The starting design is a 93-residue helical minibinder aimed at a tail assembly chaperone from Micrococcaceae. The target sequence may cover just one domain of that protein.

Target: MPVSKSRKGGRSTKKQYSFVKFEFEGFNDPFELPSFEQMPIGIIEAMEKGNISKIVGWLDSAGVDKSTLDDFRELSQEEVMPFTEAWGNGQPVGLGNSES

Starting design: DEEESEDEEKLRVFFLLFFFGRRPDIIAGLDPDYLERLLERNYKYADEFLPYFSKKDIIRLIRVARFFIKSDNSRISRYGKKFLEKLLKRLEQ

The predicted pose of the binder on its target:
Amino acid sequence: MPVSKSRKGGRSTKKQYSFVKFEFEGFNDPFELPSFEQMPIGIIEAMEKGNISKIVGWLDSAGVDKSTLDDFRELSQEEVMPFTEAWGNGQPVGLGNSES
Amino acid sequence: DEEESEDEEKLRVFFLLFFFGRRPDIIAGLDPDYLERLLERNYKYADEFLPYFSKKDIIRLIRVARFFIKSDNSRISRYGKKFLEKLLKRLEQ
Repeated sequence: MPVSKSRKGGRSTKKQYSFVKFEFEGFNDPFELPSFEQMPIGIIEAMEKGNISKIVGWLDSAGVDKSTLDDFRELSQEEVMPFTEAWGNGQPVGLGNSES
Repeated sequence: DEEESEDEEKLRVFFLLFFFGRRPDIIAGLDPDYLERLLERNYKYADEFLPYFSKKDIIRLIRVARFFIKSDNSRISRYGKKFLEKLLKRLEQ
């Protein structure tokens, strides 16, 4: 008689993200971020509770470099809407081709 | 929402709708109570944040609004209809 299996949980391999690139007014360097559509569903739930640190944590784990994360943290509230628009319309970059 | 300002709530609603326009596939799996509250808040803020959506994003959101209109929950359906009306008006501008 089989017994219940316990779950391991988590991903079996590290998820790789497709990146987009876009410029945003007020910053010296373009942003390179995972495409907006790849955002984990758990971030949606965190956003409902106002926990923006989950987004930064995701960006860090997805491989966004530290200086880009520092720029992301500098966004003001009035910049959030146009920044989100630019992010969603960013130009796709290939693995290994984003910084030739 | 304990320490969230009205401006922060508006930004969060904007962000979530922007996401749903690009990922409509996940809407059906979300908690219906969250969807109802989101649509109530959207009704409150939509006129303030819709100018920040491109026309392409407005078209995406029309699909989302039509999904809500078909809901068996009358509040969700009613808010979906009002949202669609705002989206169509915005698209004309």

The binder's first helix makes most of the contact. Its Leu11, Phe14, Phe15, Leu16, Phe18 and Phe19 lie against a largely nonpolar surface that includes the target's Phe36, Met39, Ile44, Met47 and Met81. At the edges, the binder's Arg12 and Arg22 form salt bridges with the target's Glu48 and Glu37, respectively.

All structures and binding effects here are computed, and none has been checked by experiment. Each variant is made from, and compared with, the best design so far, called the working design.

## Position 19

The binder's Phe19 rests against the target's Phe36, Met39 and Ile44. What does Phe19Ile do to the fit?

Result: The edit is predicted to diminish binding sharply and is dropped. Isoleucine reaches the same residues, but the binder's Arg22 loses its hydrogen bond to the target's Asn89. A shorter, branched side chain probably fills this space less well than a flat ring.

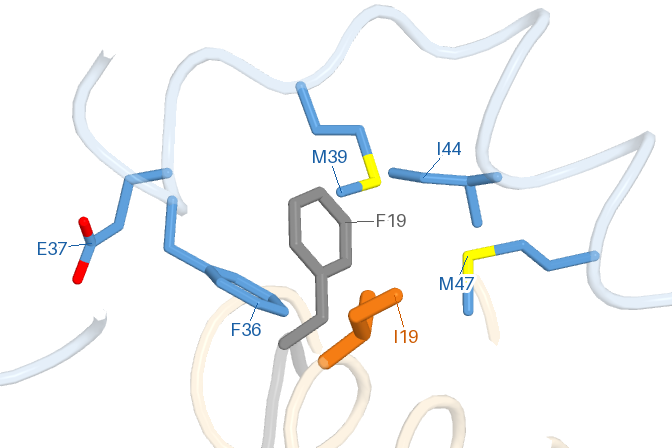
Phe19Ile near the target's Phe36, Met39 and Ile44, with the old side chain in gray, the new one in orange and target residues in blue. These views use one predicted model apiece and draw its polar contacts as dashes; the description keeps to bonds found in a majority of the models.

## Position 18

Phe18 of the binder covers the target's Phe36, Thr84, Glu85 and Gly88. How does Phe18Lys fare?

Result: It is predicted to destabilize the complex severely, so phenylalanine stays. The variant cannot be placed reliably on the target. Lysine could in principle pair with Glu85, but losing the ring and pushing a charge toward Phe36 likely costs far more.

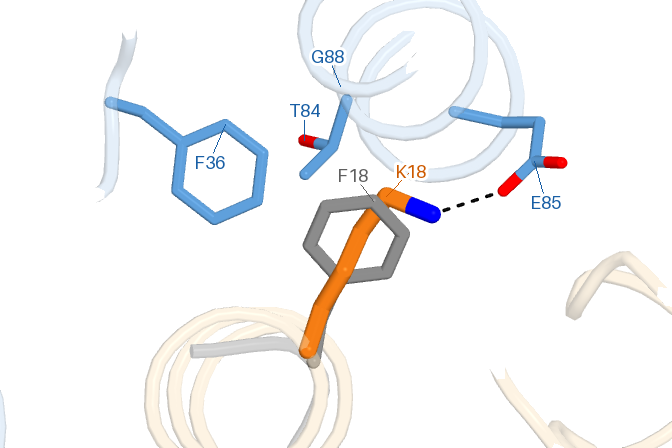
Phe18Lys beside the target's Phe36, Thr84, Glu85 and Gly88.

## Position 16

The binder's Leu16 touches the target's Ile44. What happens with the aromatic side chain of Leu16Tyr?

Result: This variant is predicted to diminish binding greatly and is set aside. Its position on the target is uncertain, so there are no new contacts to read. Tyrosine may be too bulky for the gap.

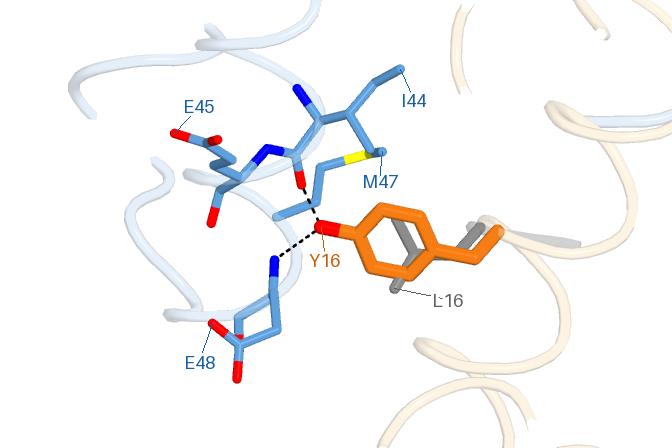
Leu16Tyr with the target's Ile44, Glu45, Met47 and Glu48.

## Position 34

Tyr34, in the binder's third helix, has no consistent contact with the target. What comes of removing its hydroxyl with Tyr34Phe?

Result: The edit is predicted to boost binding and enters the working design. The new ring lies against the target's Glu48. Glutamate has a nonpolar stem beneath its charged tip, and a ring with no hydroxyl to keep solvated may settle there more easily.

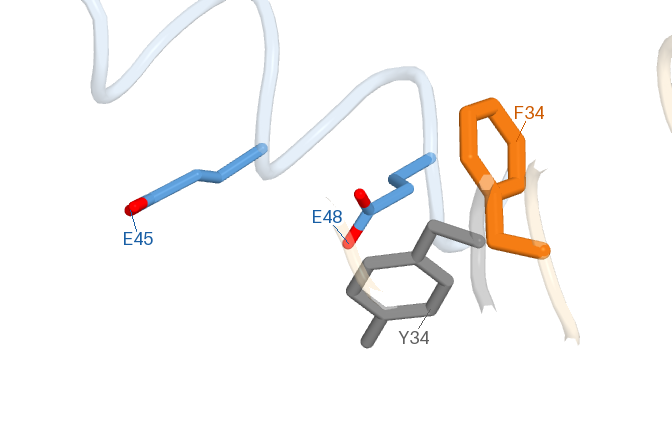
Tyr34Phe near the target's Glu45 and Glu48.

## Position 10

The binder's Lys10 sits in the first helix without regularly meeting the target. What is the effect of Lys10Ala?

Result: Alanine is predicted to destabilize the complex, and lysine is retained. Ala10 only grazes the target's Met81, while the binder's Phe20 gains contact with the target's Ile44. These contacts do not explain the loss.

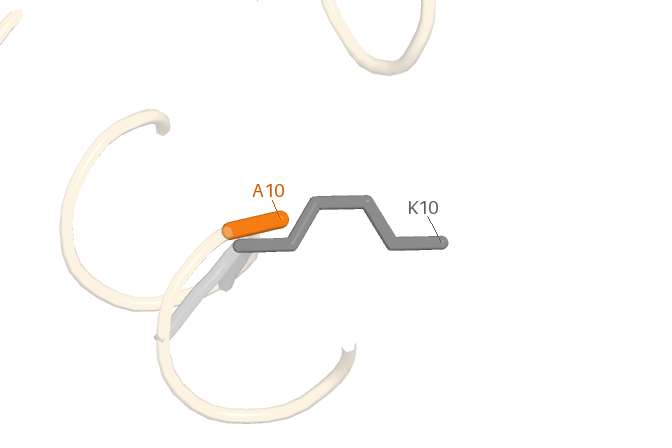
Lys10Ala, with no target residue close enough to draw.

## Positions 8 and 53

The binder's Glu8 hydrogen-bonds to the target's Gln77, and its Phe53 brushes the target's Glu85. How does Glu8Arg/Phe53Ala behave?

Result: Together the edits are predicted to diminish binding steeply, and neither is kept. No dependable bound arrangement emerges. The charge reversal could disturb the link to Gln77, or the missing ring could loosen the binder's own fold, but this variant cannot separate the two.

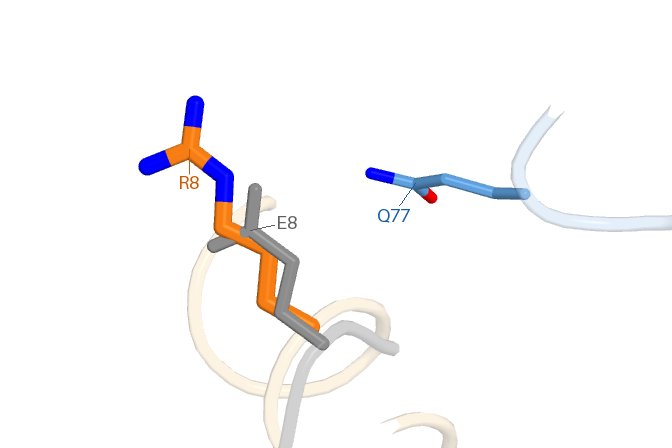
Glu8Arg near the target's Gln77, with the variant laid onto the earlier design's pose.

## Position 15

Phe15 lies at the center of the binder's contact face, among the target's Phe36, Met39, Met47, Ile55 and Thr84. What does the smaller, polar ring of Phe15His do here?

Result: The swap is predicted to destabilize the complex by a wide margin and is discarded. Histidine still touches Met47 and hydrogen-bonds to Thr84, but loses Phe36, Met39 and Ile55. The new bond probably cannot repay the lost packing and the cost of burying a polar group.

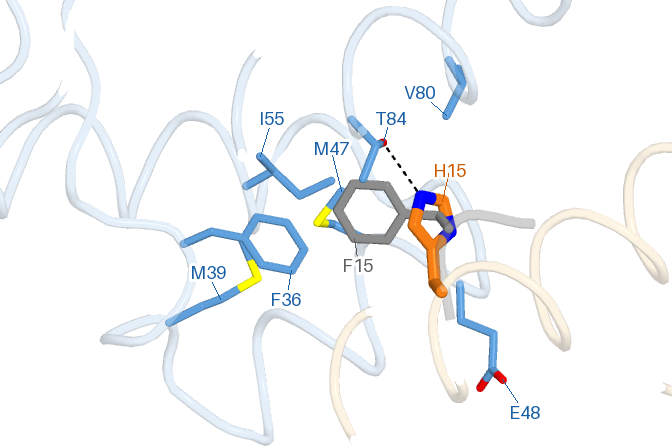
Phe15His among the target's Phe36, Met39, Met47, Ile55 and Thr84.

## Position 34 again

The binder's Phe34 now leans on the target's Glu48. How does the interface respond to Phe34Asp?

Result: Aspartate is predicted to diminish binding heavily, so Phe34 remains. Asp34 makes no lasting target contact, and the binder's Phe15 loses touch with the target's Ile55. The edit removes a nonpolar surface and puts a negative charge near Glu48, both plausibly harmful.

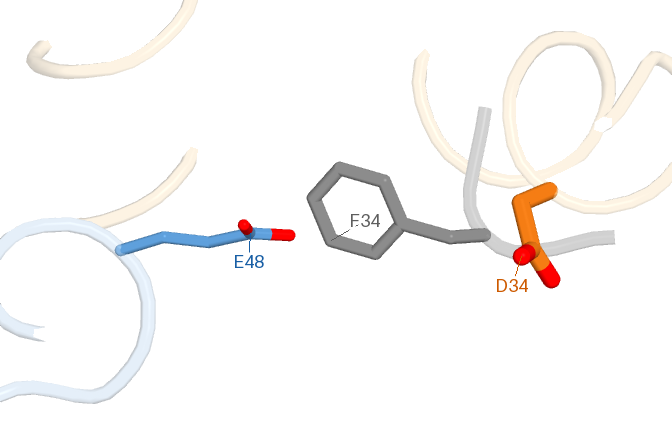
Phe34Asp and the target's Glu48.

## Positions 26 and 54

The binder's Ile26 meets the target's Ile41 and Ile44, while its Ser54 hydrogen-bonds to the target's Glu85. What follows from Ile26Tyr/Ser54Tyr?

Result: The pair is predicted to destabilize the complex greatly and goes no further. Tyr26 keeps Ile41 but loses Ile44, and Tyr54 trades the Glu85 bond for contact with the target's Asn89. Either large ring could be a poor fit.

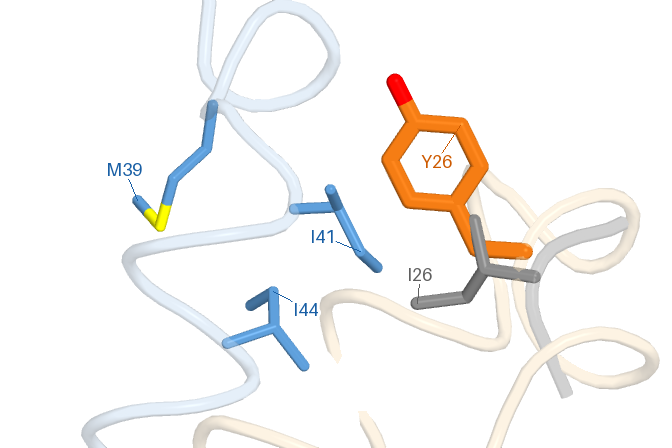
Ile26Tyr beside the target's Met39, Ile41 and Ile44.

## Positions 16 and 28

In the working design, Leu16 contacts the target's Ile44 and Met47, whereas Ala28 in the binder's second helix has no regular partner. What does Leu16Ile/Ala28Pro bring?

Result: This combination is predicted to stabilize the complex, and both edits are carried forward. Ile16 touches the target's Ile44 and Glu48, the binder's Phe15 now reaches Ile44 too, and Pro28 stays off the interface. Isoleucine may suit a gap too tight for tyrosine, or proline may stiffen the binder locally. Neither edit can be credited alone.

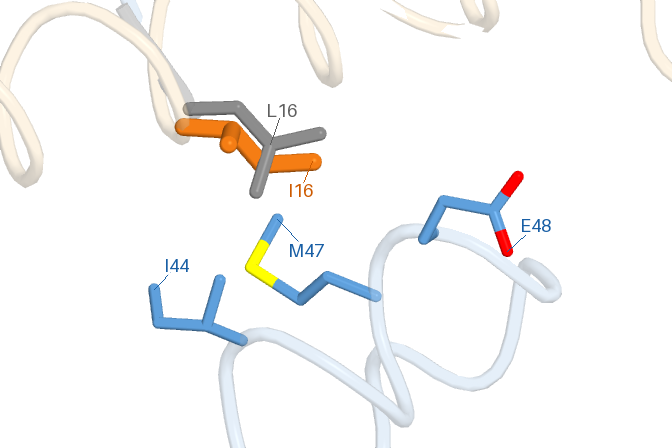
Leu16Ile against the target's Ile44, Met47 and Glu48.

## Position 67

Phe67, in the binder's fourth helix, lies away from the interface. What does adding a hydroxyl with Phe67Tyr do?

Result: Predicted binding is about the same, and the edit is not adopted. Tyrosine also stays clear of the target, which probably explains why it matters so little.

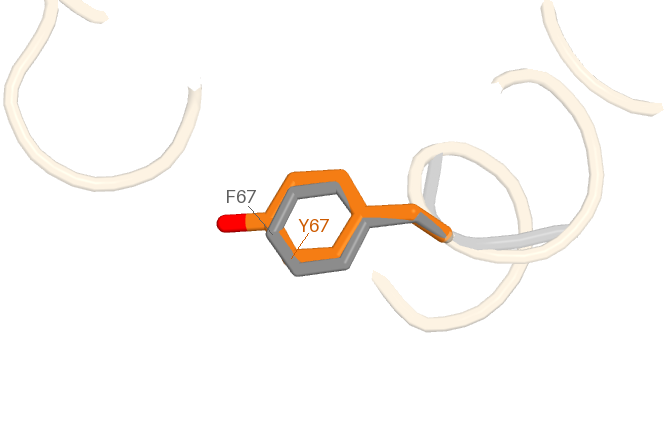
Phe67Tyr, with no target residue near enough to be shown.

## Position 29

The binder's Gly29 makes no persistent target contact. What changes with Gly29Ser?

Result: The complex is predicted to be about as stable as before, so glycine stays. Serine just skims the target's Ile41, likely too lightly to count for much.

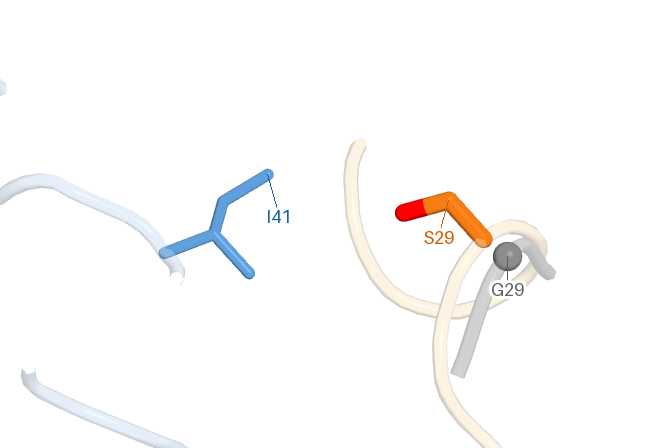
Gly29Ser near the target's Ile41.

## Position 11

Leu11 of the binder lies against the target's Gln77, Val80 and Met81. How does the similarly sized but polar Leu11Asn fare?

Result: Asparagine is predicted to boost binding and joins the working design. It hydrogen-bonds to both the backbone and side chain of Gln77 while still touching Val80, and the binder's Phe49 picks up Met81. Unlike the central position 15, this site is at the rim, where a polar group can probably find partners without being deeply buried.

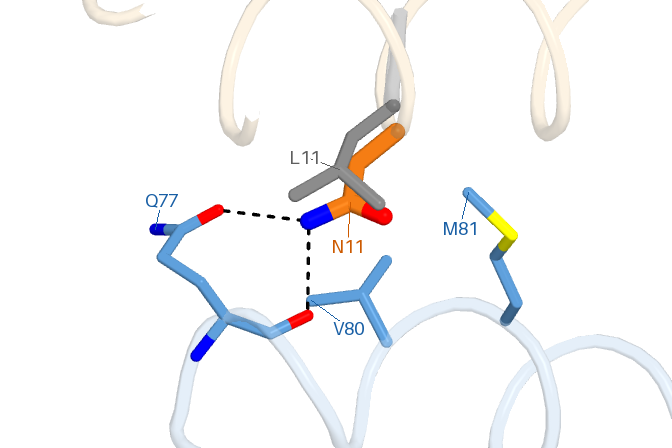
Leu11Asn with the target's Gln77, Val80 and Met81.

## Position 23

From a binder loop, Arg23 lies along the target's Glu37 and hydrogen-bonds to its backbone. What is the effect of Arg23Ile?

Result: The edit is predicted to diminish binding drastically and is left behind. Isoleucine still touches Glu37, but the hydrogen bond is gone. That bond, and perhaps a positive charge near the acidic residue, seems to matter more than contact alone.

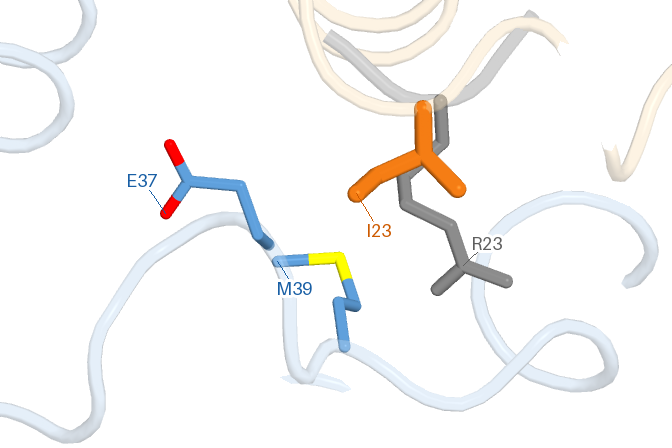
Arg23Ile beside the target's Glu37 and Met39.

## Position 14

The binder's Phe14 sits on the target's Met81 and Thr84. What does Phe14Tyr do there?

Result: Binding is predicted to hold roughly level, and Phe14 is kept. Tyrosine touches the same residues, suggesting that the ring does the work and the hydroxyl is merely tolerated.

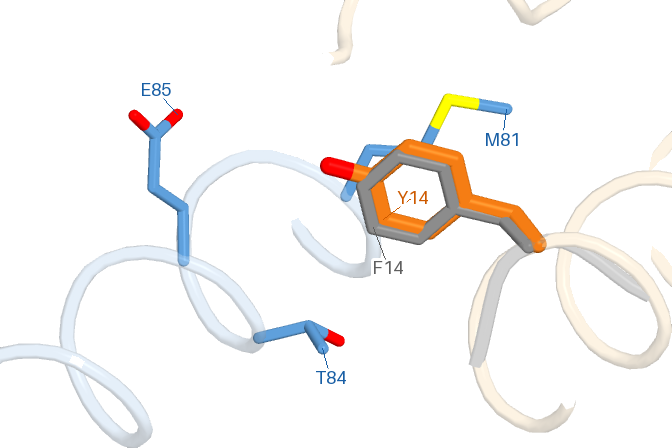
Phe14Tyr with the target's Met81, Thr84 and Glu85.

## Positions 2 and 15

The binder's Glu2 has no settled target contact, while its Phe15 now reaches the target's Ile44 and Trp87 as well as its earlier partners. How does Glu2Ile/Phe15His turn out?

Result: The variant is predicted to destabilize the complex and is rejected. Ile2 stays off the target, and His15 keeps only the target's Phe36 and Met47. Histidine is the likelier cause, given its earlier effect alone. The loss is milder this time, but the working design has changed, so Ile2 cannot be credited with that.

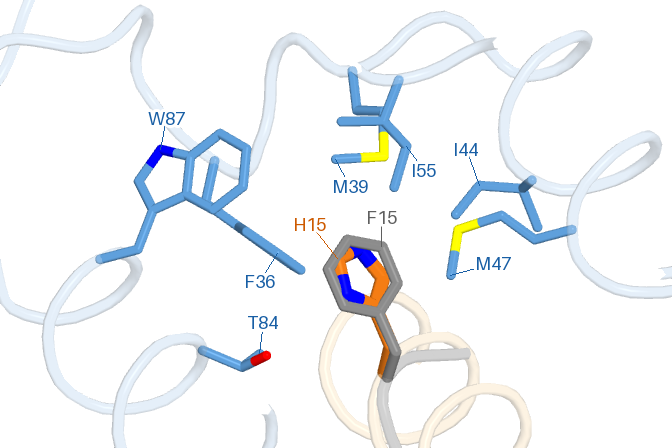
Phe15His among the target's Phe36, Met39, Ile44, Met47, Ile55, Thr84 and Trp87.

## Position 30

Leu30, in a binder loop, makes only glancing contact with the target's Ile41 and Glu45. What comes of Leu30Phe?

Result: The edit is predicted to leave binding essentially unchanged and is not taken up. The ring lies more fully against the target's Ile41, Ile44 and Glu45, yet this extra contact brings no clear gain.

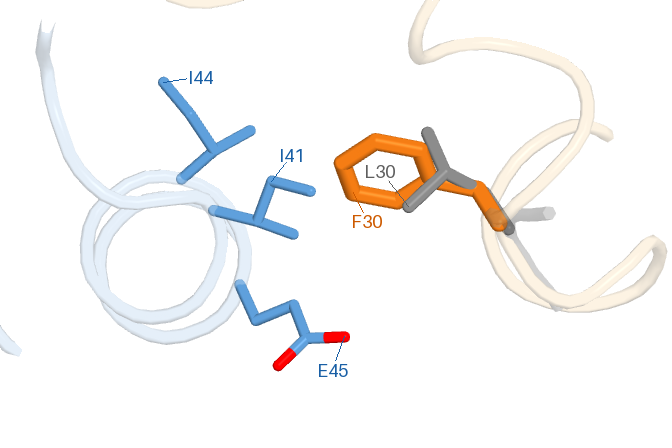
Leu30Phe against the target's Ile41, Ile44 and Glu45.

## What this target wants

The best design overall carries Leu11Asn/Leu16Ile/Ala28Pro/Tyr34Phe. It is predicted to bind far more strongly than the starting design, and its interface is modeled with confidence.

Final design: DEEESEDEEKNRVFFILFFFGRRPDIIPGLDPDFLERLLERNYKYADEFLPYFSKKDIIRLIRVARFFIKSDNSRISRYGKKFLEKLLKRLEQ

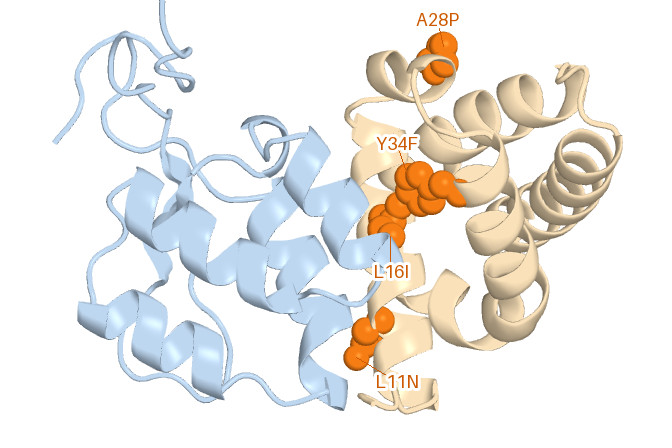
The final complex, with the target in pale blue, the binder in pale orange and the side chains that differ from the start as orange spheres.

The predictions favor an aromatic center. The binder's Phe15, Phe18 and Phe19 gather around the target's Phe36, and every replacement tried there fares worse. Beside them, binder position 14 accepts phenylalanine or tyrosine, position 16 suits a compact aliphatic side chain, and position 34 does best with phenylalanine against the target's Ile44 and Glu48.

At the rim, they favor polar side chains with definite partners. The binder's Asn11 bonds to the target's Gln77, and its Arg23 to the backbone of the target's Glu37. The binder's Arg22 and Arg37, never edited, form modeled salt bridges with the target's Glu37 and Glu48, respectively.

The predictions argue against polar or smaller side chains in the aromatic center, tyrosine at binder position 16, an acid facing the target's Glu48, and removing the binder's Arg23 or Lys10. Extra peripheral contact from binder positions 29 and 30 is expected to add little.